# Fitting a helical minibinder to a diguanylate cyclase

The surface this binder covers is mostly helical, mixing aliphatic and aromatic side chains with charged ones. It belongs to a diguanylate cyclase from an unclassified Sulfuricurvum, and the binder is a three-helix protein of 63 residues.

Target sequence: MRHVVVFTDITKLNQLATQDVLTQVANRFKFDQVLEHSIALSQRYGRPLSIMIIDVDHFKAVNDTYGHLIGDEVLKKLAKILSDGIRKSDVIARWGGEEFVVLLPDSELTSAVKLAETLRAKVAESDFTPAKNMTCSIGVVRWNDGDTPDQLLKRVDEKLYTAKESGRNRVIS

Starting binder: MLTEEEVREGYSKLKKRYGKQQAELFLLAVEGAEENEAKYELYEAYRNTYLVWRRYSGARRRR

All structures and shifts in binding described here are computed, with no measurement to confirm them. Each mutant is built from the best design so far and compared with it. Residues belong to the binder unless marked as the target's.

## The aspartate pair and the hydrophobic patch

The first mutant has asparagine in place of Arg17, a helix 1 residue that forms salt bridges with target Asp32 and Asp150, close to target Arg28. The change is predicted to be neutral and is not kept. Asn17 only grazes that arginine, and the binder shifts. Relief from charge repulsion may offset the lost bridges.

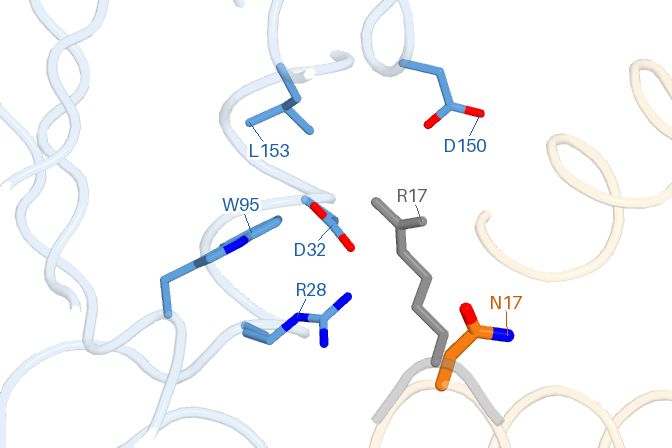
Asparagine (orange) in place of Arg17 (gray), with target Arg28, Asp32 and Asp150 in blue. The close-ups each come from a single predicted structure, whose polar contacts are dashed; some don't hold up in repeat predictions, and the text doesn't count them.

Next come tyrosine in place of Glu24, glycine in place of Leu25 and phenylalanine in place of Ala45. Glu24 has no steady partner, Leu25 rests on target Leu16 and Ala17, and Ala45 meets target Phe29. The modelled interface deteriorates sharply, leaving no reliable placement. Glycine may weaken helix 2, and the new ring at 45 may crowd the target.

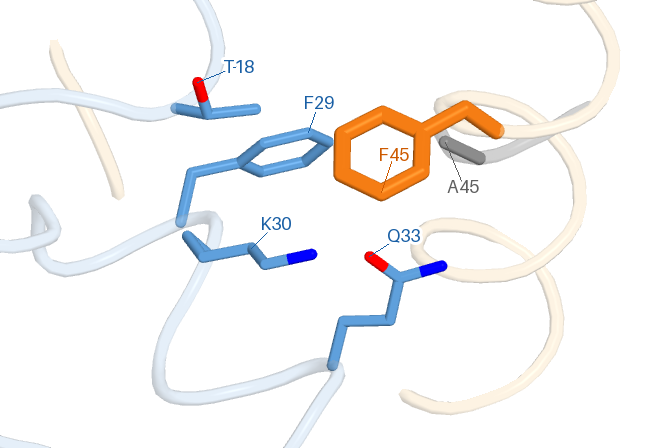
Phenylalanine in place of Ala45, with target Phe29 and Gln33.

Another mutant puts tyrosine in place of Leu25, methionine in place of the noncontacting Leu27 and glycine in place of Tyr46, which leans on target Phe29. This is predicted to be strongly deleterious. The binder's position becomes uncertain, perhaps because one hydrophobic contact grows too bulky while another disappears.

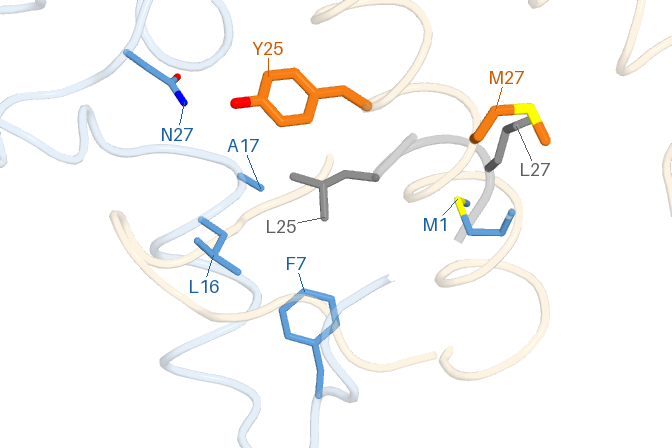
Tyrosine in place of Leu25 and methionine in place of Leu27, overlaid on the earlier pose near target Leu16 and Ala17.

## Along helix 3 and its neighbours

Gln22 hydrogen-bonds to the backbone of target Leu16 and Ala17. On helix 3, Lys39 grazes target Leu13, Val52 meets target Glu36, and Tyr56 covers target Thr148 and Pro149. With asparagine in place of Gln22, leucine in place of Lys39, isoleucine in place of Val52 and arginine in place of Tyr56, the modelled interface improves. All four changes carry forward.

Arg56 still touches target Pro149 and adds a salt bridge to target Glu36. Asn22 and Gln21 bond to the target backbone at Ala17 and Leu16 respectively, while Leu42 and Ala45 loosen. The new charge pair plausibly helps, though its effect is not isolated.

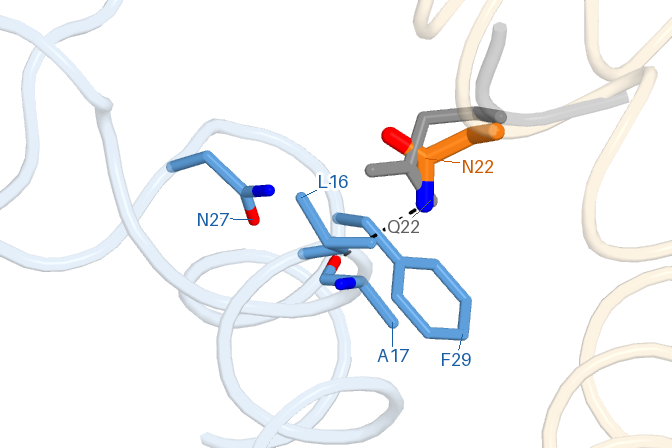
Asparagine in place of Gln22, beside target Leu16 and Ala17.

Serine in place of Asn36, a loop residue without steady target contact, is predicted to be deleterious. Serine finds no partner either, yet the binder shifts. The contacts do not explain this loss.

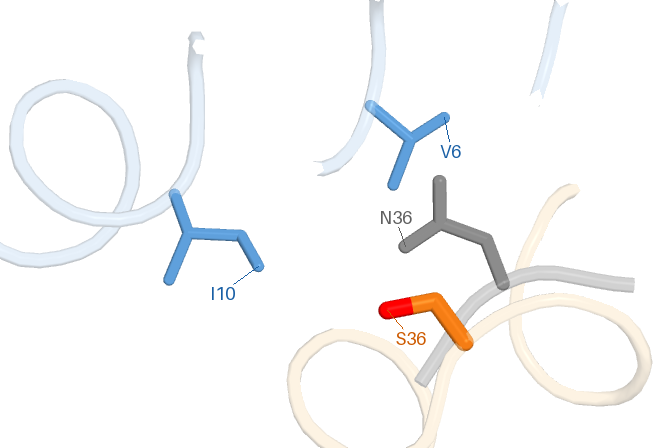
Serine in place of Asn36, with target Val6 and Ile10.

The next mutant has methionine in place of the salt-bridging Arg17, alanine in place of Leu28, which skims target Leu13, and threonine in place of Ile52, which lies against target Glu36. The modelled interface deteriorates greatly. The bridges from position 17 vanish, Ala28 loses touch and Thr52 hardly reaches its partner, so several losses probably add up.

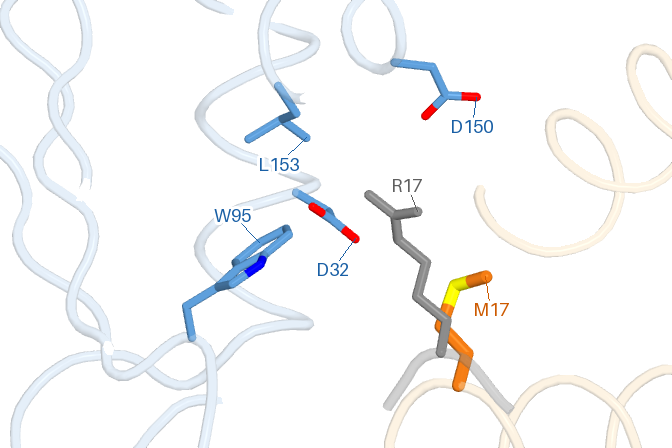
Methionine in place of Arg17, with target Asp32 and Asp150.

Leu39 lightly touches target Leu13, as Ala45 does target Phe29 and Gln33. Methionine in place of Leu39 and isoleucine in place of Ala45 now join leucine in place of the salt-bridging Arg56 and lysine in place of the noncontacting Arg61. The set is predicted to be strongly deleterious. Ile45 presses on target Phe29, but Leu56 has no partner and the binder moves, suggesting that extra packing cannot replace the bridge.

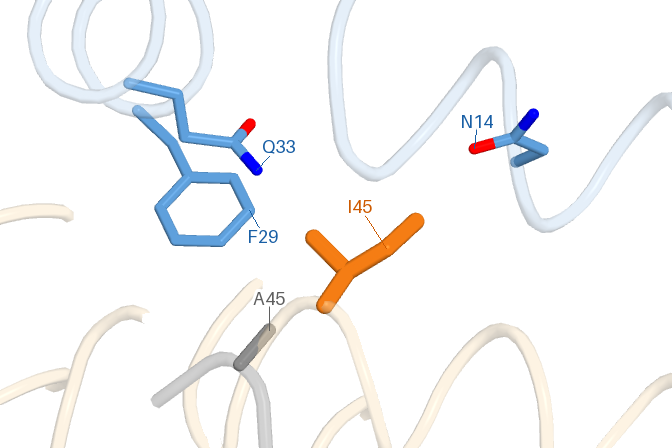
Isoleucine in place of Ala45, with target Phe29 and Gln33.

Methionine in place of Leu42, which just reaches target Ala17, is predicted to be neutral, and leucine stays. Met42 settles against target Leu13 and Asn14, but the cost of ordering a flexible side chain may cancel the gain.

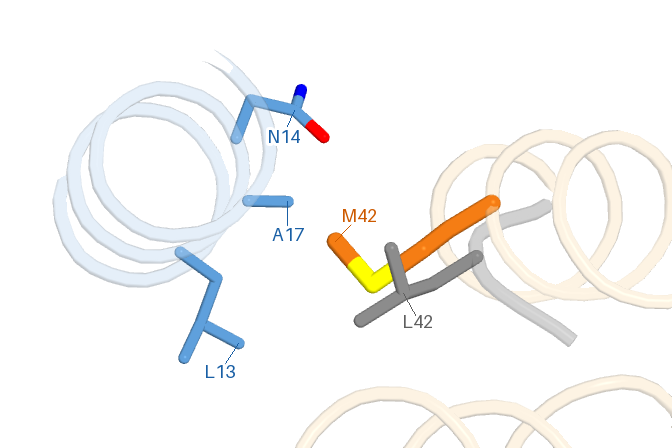
Methionine in place of Leu42, with target Leu13, Asn14 and Ala17.

Lysine in place of Leu39 and tyrosine in place of Arg56 restore the starting residues near target Leu13 and Glu36. They come with proline in place of Ala45, beside target Phe29, and aspartate in place of the noncontacting Asn48. The modelled interface deteriorates severely, and no dependable pose emerges. Proline, which cannot donate a backbone hydrogen bond, may disrupt helix 3.

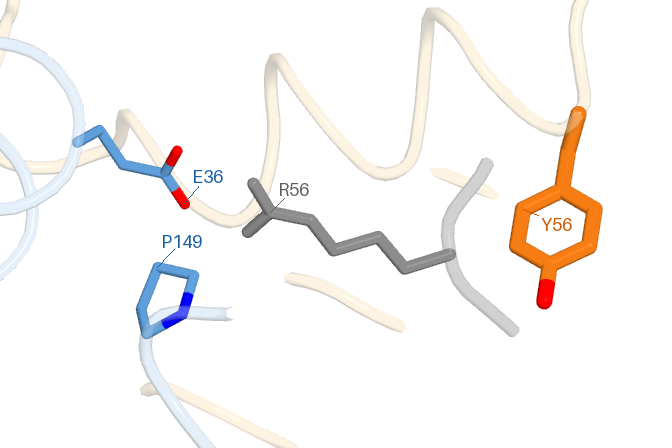
Tyrosine in place of Arg56, overlaid on the earlier pose with target Glu36 and Pro149.

Lysine in place of Leu39 returns, this time with glutamate in place of Ala38, which touches target Ile10, and glutamine in place of the free terminal Arg63. The result is predicted to be neutral, and none is kept. Glu38 and Lys39 both lie against target Ile10, so this edge seems to tolerate long, charged side chains.

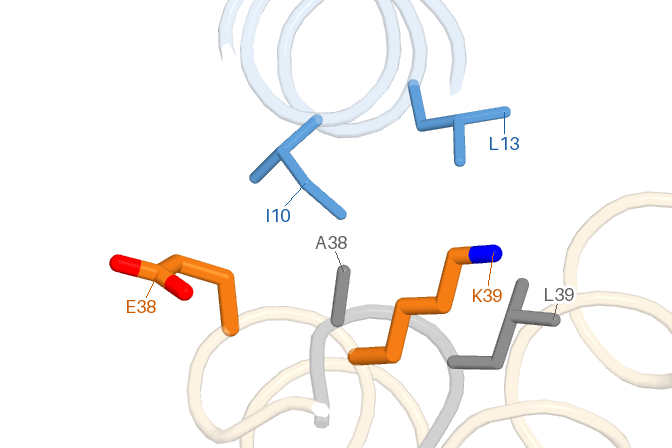
Glutamate in place of Ala38 and lysine in place of Leu39, with target Ile10 and Leu13.

## Around target Phe29 and Glu36

Tyr46 and Ile52 contact target Phe29 and Glu36 respectively, while Arg8 and Glu37 have no steady partners. A mutant with lysine in place of Arg8, proline in place of Glu37, phenylalanine in place of Tyr46 and proline in place of Ile52 is predicted to be highly deleterious. Phe46 keeps its contact and adds target Ala17, but Pro52 nearly loses its own. Proline deep within helix 3 is again a likely culprit.

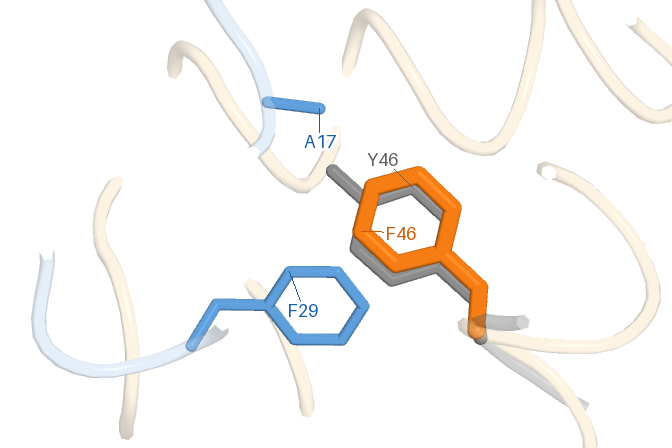
Phenylalanine in place of Tyr46, with target Ala17 and Phe29.

Lysine in place of Arg8 and phenylalanine in place of Tyr46 next accompany serine in place of Ala45 and asparagine in place of Thr49, both neighbours of target Phe29. The modelled interface deteriorates. Ser45 hydrogen-bonds to target Gln33 and Asn49 still meets the ring, but the binder shifts. Burying more polar groups there may cost more than the bond returns.

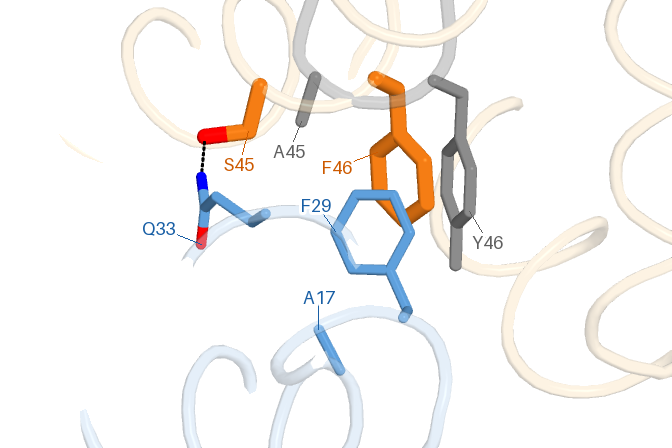
Phenylalanine in place of Tyr46 and serine in place of Ala45, with target Ala17, Phe29 and Gln33.

Gln21 bonds to target Leu16, Ala38 touches target Ile10, and Arg56 pairs with target Glu36. Aspartate in place of Gln21, valine in place of Ala38, glutamate in place of Arg56 and alanine in place of the free Arg63 are together predicted to be strongly deleterious. Val38 holds its contact, but Asp21 lets go and Glu56 sits near target Asp150, probably trading attraction for repulsion.

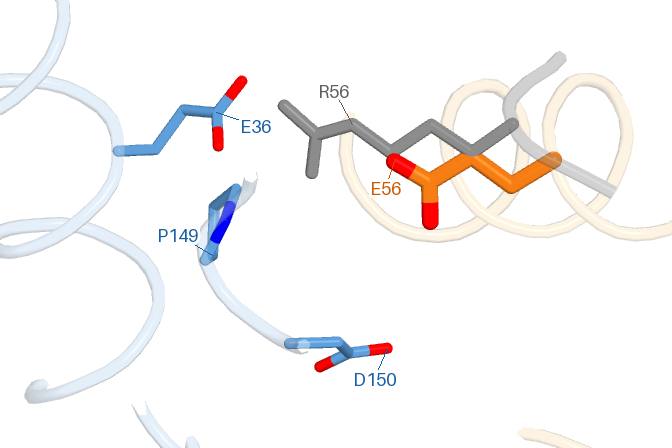
Glutamate in place of Arg56, with target Glu36, Pro149 and Asp150.

Methionine in place of Thr49, which rests on target Phe29, arrives with two changes at noncontacting sites: serine in place of Thr3 and lysine in place of Glu31. The modelled interface improves, making this the best design so far. Met49 stretches across target Phe29, Asp32, Gln33 and Glu36, while Ser3 and Lys31 remain out of contact. Methionine's reach is the likeliest explanation, although it is not tested alone.

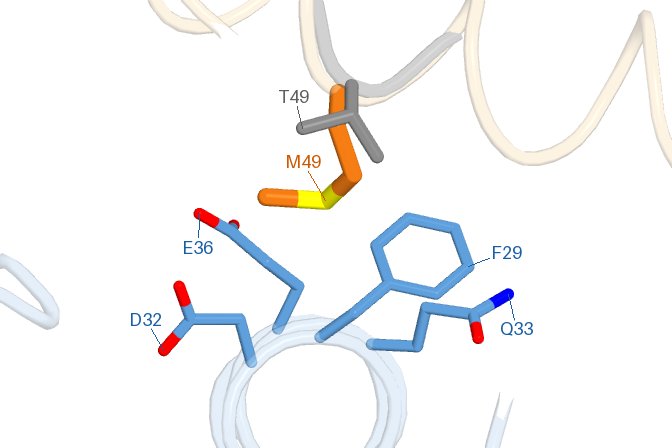
Methionine in place of Thr49, with target Phe29, Asp32, Gln33 and Glu36.

## Helix 1 and the surface it faces

Tyrosine in place of Lys13, which has no steady target contact, is predicted to be beneficial and is kept. Tyr13 also stays clear of the target, so direct contacts offer no explanation. An effect on the binder's own fold is possible.

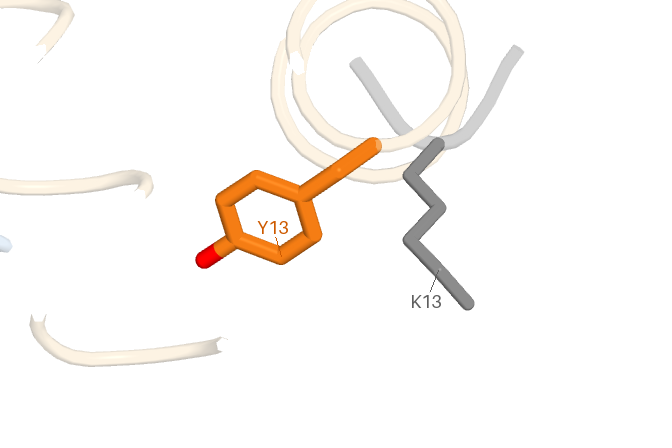
Tyrosine in place of Lys13, with no target residue near enough to draw.

Tyr18 nestles against target Arg28, Phe29 and Asp32, hydrogen-bonding to the aspartate. Glutamate in place of Tyr18 is combined with alanine in place of the lightly engaged Leu39 and histidine in place of the salt-bridging Arg56. The modelled interface deteriorates drastically, and the binder cannot be placed with confidence. Glutamate would bring negative charge toward target Asp32, and the mostly uncharged histidine is probably a poor substitute for arginine.

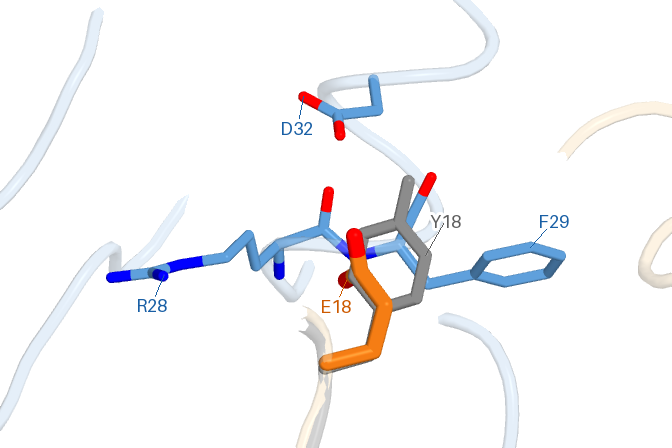
Glutamate in place of Tyr18, overlaid on the earlier pose with target Arg28, Phe29 and Asp32.

Serine in place of Arg17, the partner of target Asp32 and Asp150, comes with tryptophan in place of Tyr46, against target Phe29. At noncontacting loop sites, the mutant also has tyrosine in place of Glu34 and phenylalanine in place of Glu35. It is predicted to be strongly deleterious. Trp46 adds target Ala17, but the bridges from position 17 and the backbone bonds from Gln21 and Asn22 disappear. Since losing Arg17 alone is tolerated with asparagine, the bulky tryptophan or the loop changes may contribute.

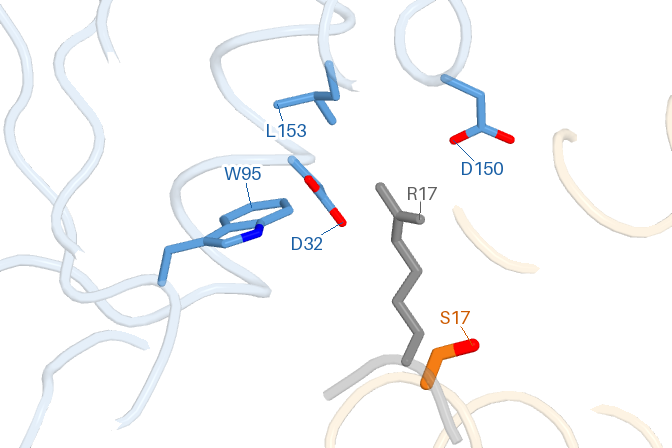
Serine in place of Arg17, with target Asp32 and Asp150.

## The whole interface

The best design overall is the mutant that introduces Tyr13. It also carries Ser3, Asn22, Lys31, Leu39, Met49, Ile52 and Arg56, and its confidently modelled interface improves greatly on the start.

Final binder: MLSEEEVREGYSYLKKRYGKQNAELFLLAVKGAEENEALYELYEAYRNMYLIWRRRSGARRRR

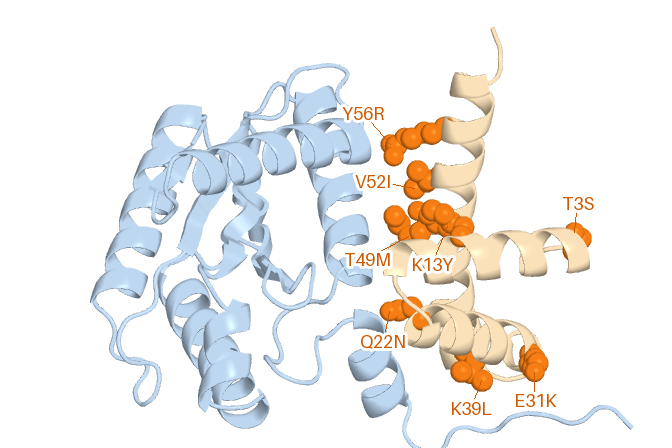
The final complex, with the target pale blue, the binder pale orange and side chains that differ from the start as orange spheres.

The predictions favor a largely hydrophobic surround for target Phe29: aromatic rings at 18 and 46, a small alanine at 45 and a long methionine at 49. Nearby, leucine at 25 covers target Leu16 and Ala17, while amide side chains at 21 and 22 bond to their backbone. Target Glu36 appears best served by isoleucine at 52 and arginine at 56. Arg17 complements the target's aspartates, though asparagine does about as well, and positions 38, 39 and 42 allow some variety.

The predictions disfavor mutants with glycine or proline in the contacting helices, acidic residues at 18, 21 or 56, or more polar groups against target Phe29. Most of these preferences come from combined changes, so the share owed to any one position remains an inference.